The binder covers a surface made mostly of loops on nuclear receptor 2C2-associated protein, where aromatic side chains sit among charged and polar ones. It is a nanobody, and it meets this patch mainly through its three binding loops, CDR1, CDR2 and CDR3. Every structure and outcome here is a computational prediction, and none comes from an experiment.

The target: MNVLTNVKFTCRVSSVLNKDVKQYGKQYMFDQNDDTSWSSDEGTPQWIIMTLDEPQTVTGLSLQFQGGFSGQQFTALVYSHSREGEPTYQETFYPEDINSPQRFYFKDASLTKSCSKIKLVFESMSDLFGRIIVYNFQILS

The starting binder: QVQLVESGGGLVQVGGSLRLSCVVSGSFSSFILIGWYRQAPGKRREMVADISGSGGTNYAGSVKGRFTISRDNAKKTSYLQMNNVKPEDTGVYYCRLIGRNSYWGQGTQVTVSS

A model of the two together, with the target as the first chain:
């Protein structure tokens, strides 16, 4: 179940392709439109920061990339509060370079029961220039 | 259906120039990038250049400064201008339409000879 349908949130991303937020901005990860996406500019790392208005129990993530522009490796950093500090949990995932949605479940979800912020850090991408294209992003309960 | 047809390949002398075209036909929604890729015998297909809907371009290091990608939206065509070609530029060149669905052309052969 996607917690983002039940809670207000803010999203920040590392970059947007050609700085064209109208065409490629972060909002297109959440509009349920398979024809729109967040597309980053070049460089490494790329990242997404989600801040949830109310703590949520989370067990995993769902990401849908464009093949050839996927994150080859990312670390999820889970925080029990939105302030500065250490994450309460972190885990590294290695997505496949495919177009279909992929789900990533935390190995120890007992440490992610109260999530107020989550940061995804994409350390490497399948694209030579470090661009990432994300059609859909969900946080799973 | 979407079809991509490459043309303009052929034999070219080392140091010479060649212009490839990719015509996109059929109905499709918006796309993010159109790109050129190449495959030499026995090697993996590699990116050469791409261009975004906003006009931003990127080039593989091996072709930067020698190749230029462009597009003509009215003609639904992408061009790859290849200048100062080298033997390692030999291969089959494919165009790719990158978006919700990804589409490839059939390829056009480029052969660089002395």
């Amino acid at each position: 179940m996607n917690v983002l349908t039940n809670v207000k949130f803010t999203c920040r991303v590392s970059s947007v392709l050609n700085k064209d937020v109208k065409q490629y901005g972060k909002q297109y990860m959440f509009d349920q439109n398979d024809d729109t996406s967040w597309s980053s500019d070049e460089g490494t790392p790329q990242w997404i920061i989600m801040t949830l208005d109310e703590p949520q129990t989370v067990t995993g993530l769902s990401l849908q990339f464009q093949g050839g522009f996927s994150g080859q490796q990312f670390t999820a950093l889970v925080y029990s509060h939105s302030r500065e500090g250490e994450p309460t949990y972190q885990e590294t995932f290695y997505p496949e370079d495919i177009n279909s949605p992929q789900r990533f479940y935390f190995k120890d979800a007992s440490l992610t029961k109260s999530c107020s912020k989550i940061k995804l850090v994409f350390e490497s991408m399948s694209d030579l220039f470090g661009r990432i294209i994300v059609y859909n992003f969900q946080i799973l309960s | 259906q979407v079809q991509l047809v490459e043309s303009g390949g052929g034999l070219v002398q080392v140091g010479g120039s060649l212009r490839l075209s990719c015509v996109v036909s059929g109905s499709f929604s918006s796309f993010i990038l159109i790109g050129w890729y190449r495959q030499a015998p026995g090697k993996r297909r590699e990116m050469v250049a791409d261009i975004s809907g906003s006009g931003g371009t990127n080039y593989a290091g091996s072709v930067k400064g020698r190749f230029t990608i462009s597009r003509d939206n009215a003609k639904k065509t992408s061009y790859l201008q290849m200048n100062n070609v080298k033997p390692e530029d030999t291969g089959v060149y494919y165009c790719r339409l990158i978006g919700r669905n990804s589409y490839w052309g059939q390829g056009t052969q480029v052969t660089v000879s002395s």

Residues are numbered sequentially along each chain, without an antibody numbering scheme. Each mutant is built from and compared with the template, meaning the best design so far.

## S29E+I98L

In CDR1, S29 rests against the target's D35, while I98 in CDR3 lies against the target's Q66 and F69. What does S29E+I98L do to target engagement?

Engagement is predicted to be much weaker, and no reliable binding arrangement emerges. A glutamate near D35 might be repelled, but this pair cannot separate that from the change of shape at 98.

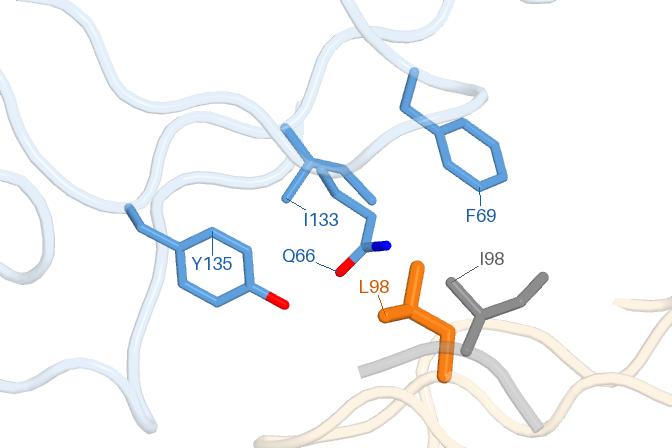
I98L, with the old side chain gray, the new one orange, and target residues Q66, F69, I133 and Y135 blue. Throughout, dashed lines are the polar contacts of just the one model drawn; only those that persist from model to model count as bonds in the text.

## S54A+R100N

S54 in CDR2 touches target N18 and hydrogen-bonds to D20. R100 in CDR3 forms a salt bridge with target D34 and a backbone hydrogen bond with Y135. Is S54A+R100N an upgrade?

No, it is a large predicted downgrade, leaving the binder's placement uncertain. Both substitutions remove a partner for a target aspartate, and either loss could matter.

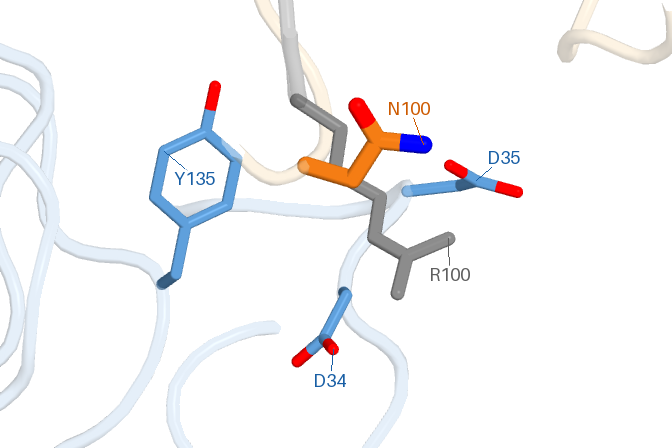
R100N beside target D34, D35 and Y135.

## I98L

This time only I98, the neighbor of target Q66 and F69, changes. Is binding better after I98L, or not?

It is predicted to be far worse, with no convincing complex. Leucine matches isoleucine in size but branches one carbon farther from the backbone, so shape appears to matter here.

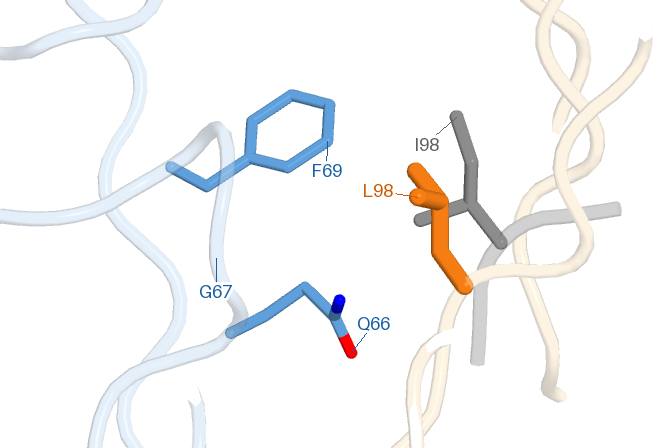
I98L beside target Q66, G67 and F69.

## N58S+Y59V

In CDR2, N58 leans on the target's F129, which Y59 only grazes. True or false: N58S+Y59V changes binding very little?

False. Predicted binding improves, and this mutant becomes the template. S58 keeps the F129 contact and adds hydrogen bonds to target E42 and R131, while V59 remains peripheral. The new bonds are a tempting explanation, but neither substitution is tested alone.

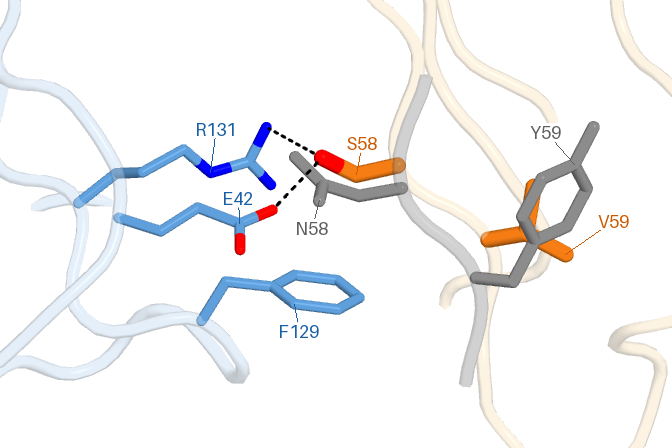
N58S+Y59V near target E42, F129 and R131.

## I98F

I98F puts an aromatic ring where the binder's isoleucine meets target Q66 and F69. Does it tighten or loosen the modelled complex?

It loosens it greatly, and no dependable structure results. Although aromatic rings often pack well together, there may be too little room beside F69.

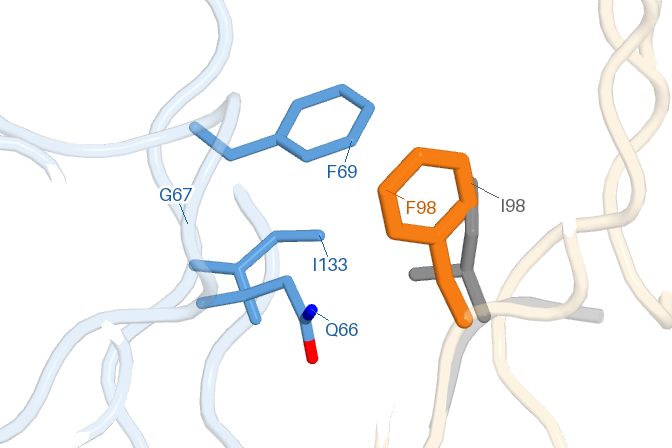
I98F among target Q66, G67, F69 and I133.

## D50E+S58G

D50 in CDR2 forms a salt bridge with the target's R131. The binder's S58 hydrogen-bonds to that arginine and E42, and touches F129. Is the D50E+S58G mutant a better binder than the template?

No, it is predicted to be poorer. The binder docks differently, with E50 pairing with target R103 and hydrogen-bonding to Y105, which G58 just brushes. Lengthening the acid while removing the hydroxyl may undo the hold on R131.

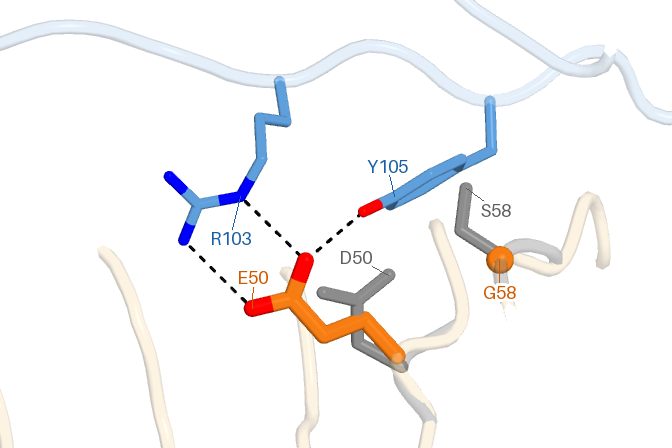
D50E+S58G near target R103 and Y105, with the old binder laid onto the new pose.

## G99L+R100H

G99 and R100 in CDR3 both make backbone hydrogen bonds to target Y135, and R100 also lies against D34 and Y135. What should G99L+R100H do to engagement?

Stronger engagement is predicted, and both substitutions carry forward. L99's backbone bonds to target Q66. H100 preserves the packing, with backbone bonds to target Q66, N99 and Y135.

CDR1 adjusts too: F31 gains contacts with target Q23 and Y24, L33 trades target F69 for L17, and I32 leaves target I133 and Y135. The wider backbone network may help, though the credit cannot be divided.

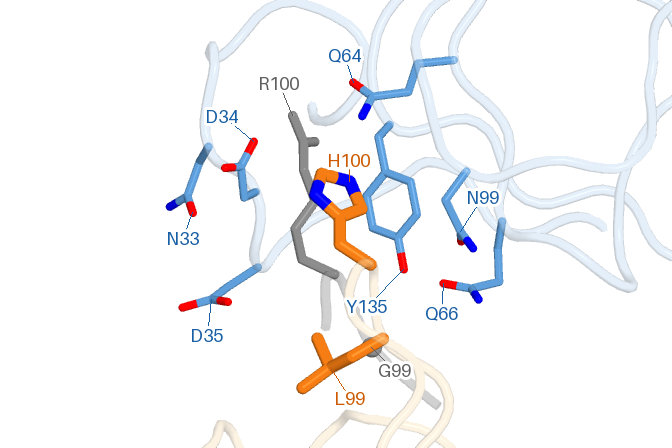
G99L+R100H with target residues including D34, Q66, N99 and Y135.

## L33F+I98P

L33 in CDR1 now contacts target L17 and Y24, while I98 still meets target Q66 and F69. Is L33F+I98P an upgrade on the template?

No, the prediction is a steep downgrade, without a trustworthy binding mode. Phenylalanine adds bulk and proline constrains the backbone, and either could spoil the fit.

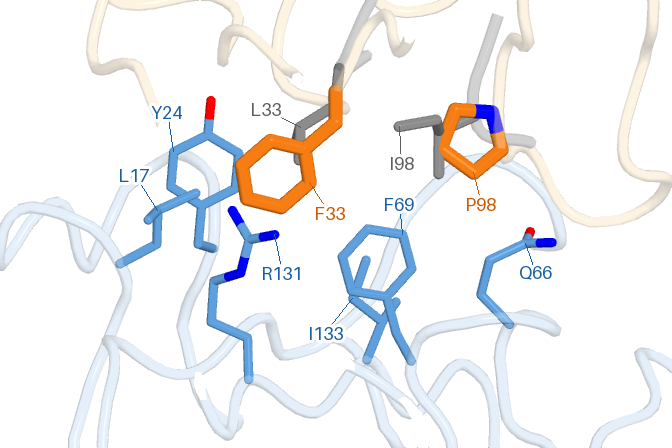
L33F+I98P with target residues including L17, Y24, Q66 and F69.

## I98V

I98V trims one carbon from the binder side chain facing target Q66 and F69. Is binding better afterward, or not?

Better, according to the prediction, so V98 joins the template. It keeps Q66 but releases F69, which the binder's L33 takes up in place of target L17 and Y24. I32 settles against target Y24 and I133, and F31 leaves target Q23.

Valine, like isoleucine, branches at the beta carbon, next to the backbone. Leucine, phenylalanine and proline do not, which suggests that this site prefers a compact, beta-branched residue.

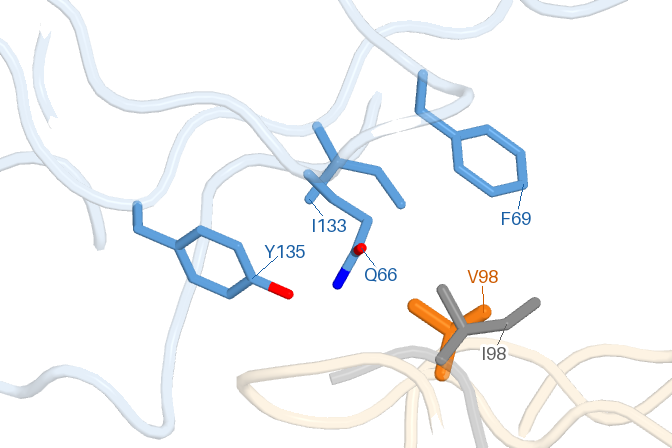
I98V beside target Q66, F69, I133 and Y135.

## I32V+S52A

I32 in CDR1 sits against target Y24 and I133. S52 in CDR2 touches target L17 and hydrogen-bonds to N18. Is it true that I32V+S52A makes little difference?

No. Predicted binding deteriorates sharply, and the binder cannot be placed reliably. These small trims may cost hydrophobic packing, a hydrogen bond, or both.

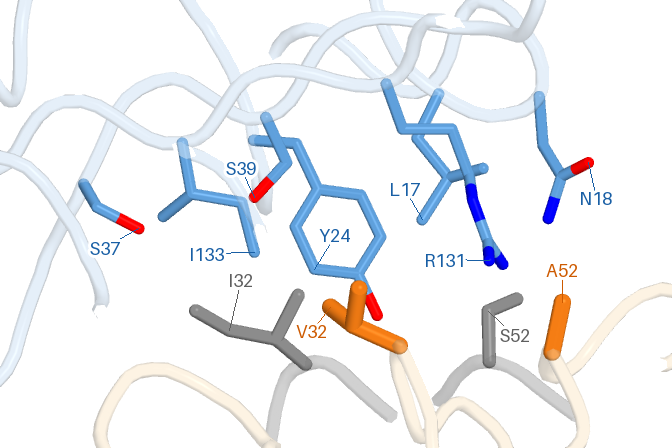
I32V+S52A with target residues including L17, N18, Y24 and I133.

## I32M+S58K

This mutant again changes I32, next to target Y24 and I133, along with S58, which contacts target E42, F129 and R131. Does I32M+S58K tighten or loosen the computed complex?

It loosens it severely, leaving no clear arrangement to inspect. Lysine might crowd or repel R131, and flexible methionine may fill isoleucine's space poorly.

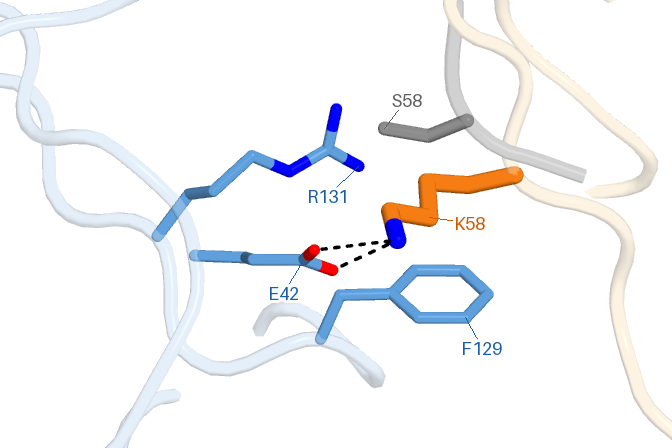
S58K near target E42, F129 and R131.

## H100L

In the current template, H100 touches and hydrogen-bonds to target D35, while its backbone bonds to Y135. Does H100L make the better binder?

No, it makes a far poorer one in the prediction, with no credible docking. Leucine's side chain cannot hydrogen-bond as arginine's and histidine's can, so it probably suits this acidic patch badly.

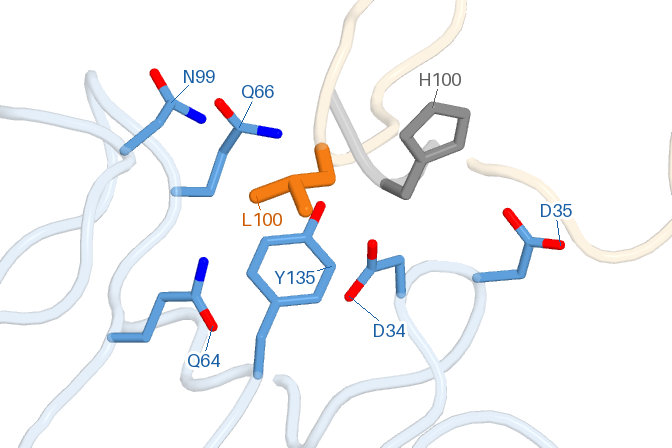
H100L with target residues including D34, D35 and Y135.

## N101T

N101 in CDR3 hydrogen-bonds to the target's N99. What consequence would you expect N101T to have for engagement?

Predicted engagement is stronger, and the template takes on T101. Threonine loses the hydrogen bond and only skims target Q66, N99 and Y135, so the contacts do not explain the gain.

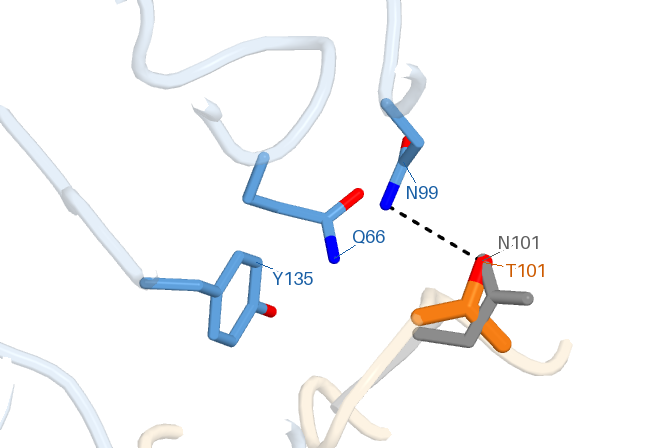
N101T near target Q66, N99 and Y135.

## F31V

F31 in CDR1 makes a backbone hydrogen bond to target Y24. Is F31V an upgrade?

No, it is a predicted downgrade. V31 keeps the same bond, so the contacts offer no reason. The ring may help shape the binder's own loop.

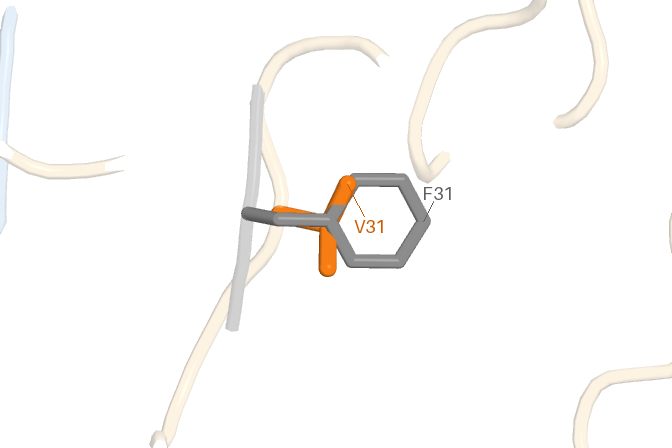
F31V, with no target residue close enough to be drawn.

## S58A

S58A removes the binder hydroxyl that bonds to target E42 and R131, beside F129. Is binding better, or not?

Not better: predicted binding is about the same, and the template keeps serine. A58 loses both hydrogen bonds but still rests on F129. Those bonds therefore seem dispensable, and the earlier gain may owe more to a smaller residue at 58 or to Y59V.

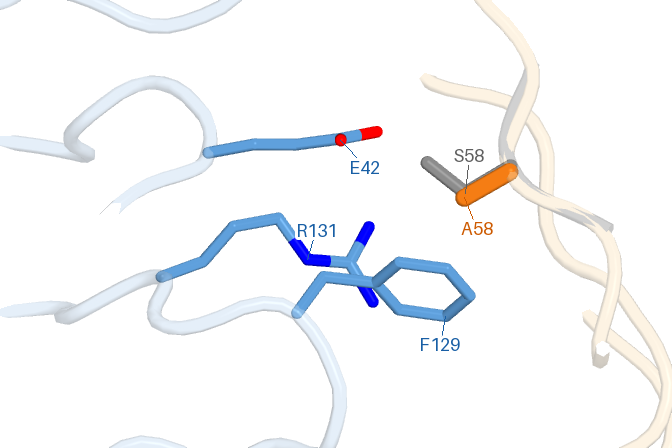
S58A near target E42, F129 and R131.

## L33F+G56K

L33 in CDR1 lies against target F69, and G56 in CDR2 scarcely reaches target N18. True or false: L33F+G56K leaves binding nearly unchanged?

False. Predicted binding falls steeply, despite added contacts. F33 meets target L17, F69, R131 and I133, and K56 touches target N18 and forms a salt bridge with D41. However, the binder's S52 loses its hydrogen bond to N18. Crowding is plausible, and both mutants containing L33F fare badly, but neither isolates it.

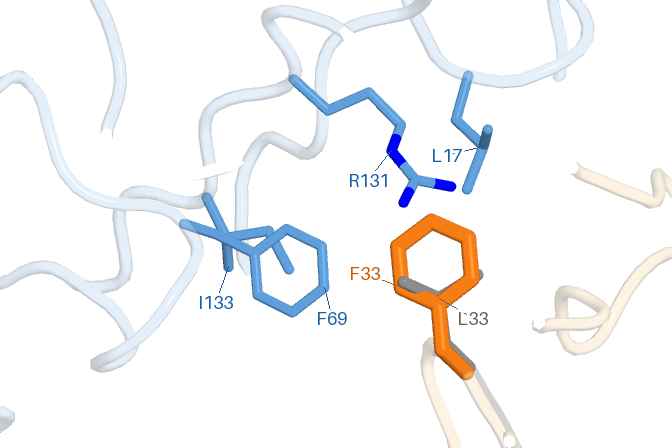
L33F among target L17, F69, R131 and I133.

## What this target wants

The best design overall carries N58S+Y59V+I98V+G99L+R100H+N101T. It is predicted to bind far better than the starting nanobody, and its interface is modelled with confidence.

Its sequence: QVQLVESGGGLVQVGGSLRLSCVVSGSFSSFILIGWYRQAPGKRREMVADISGSGGTSVAGSVKGRFTISRDNAKKTSYLQMNNVKPEDTGVYYCRLVLHTSYWGQGTQVTVSS

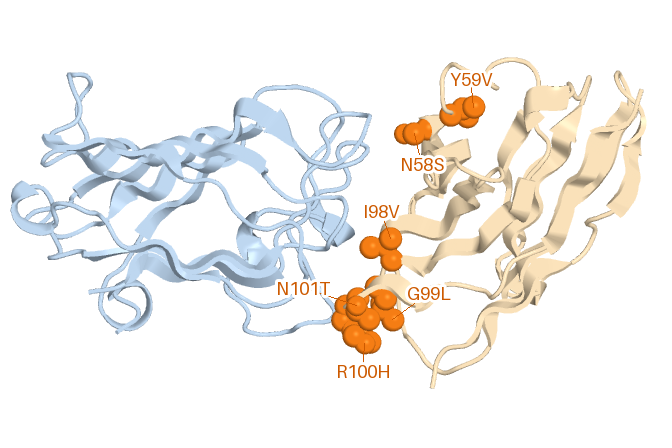
The whole final complex, with the target pale blue, the binder pale orange, and side chains that differ from the start as orange spheres.

In CDR3, the predictions favor a compact, beta-branched residue at 98 against target Q66, with valine ahead of isoleucine. At 100 they favor a side chain able to reach and hydrogen-bond with target D34 or D35, and the best design has histidine there, alongside L99. Threonine is preferred to asparagine at 101. Hydrogen bonds involving the backbone tie 99 and 100 to target Y135, and R96 to target G67.

In CDR2, the favored design keeps D50 paired with target R131 and S52 bonded to target N18. A small residue at 58, serine or alanine, joins the framework's M47 against target F129. In CDR1, it keeps phenylalanine at 31 and medium-sized hydrophobic side chains at 32 and 33, which cover target Y24, I133 and F69.

The predictions argue directly against leucine or phenylalanine at 98, leucine at 100 and valine at 31. They also discourage changing 32, 33, 50 or 52, although that evidence comes only from paired substitutions. On this surface, they seem to reward a good fit more than extra contacts.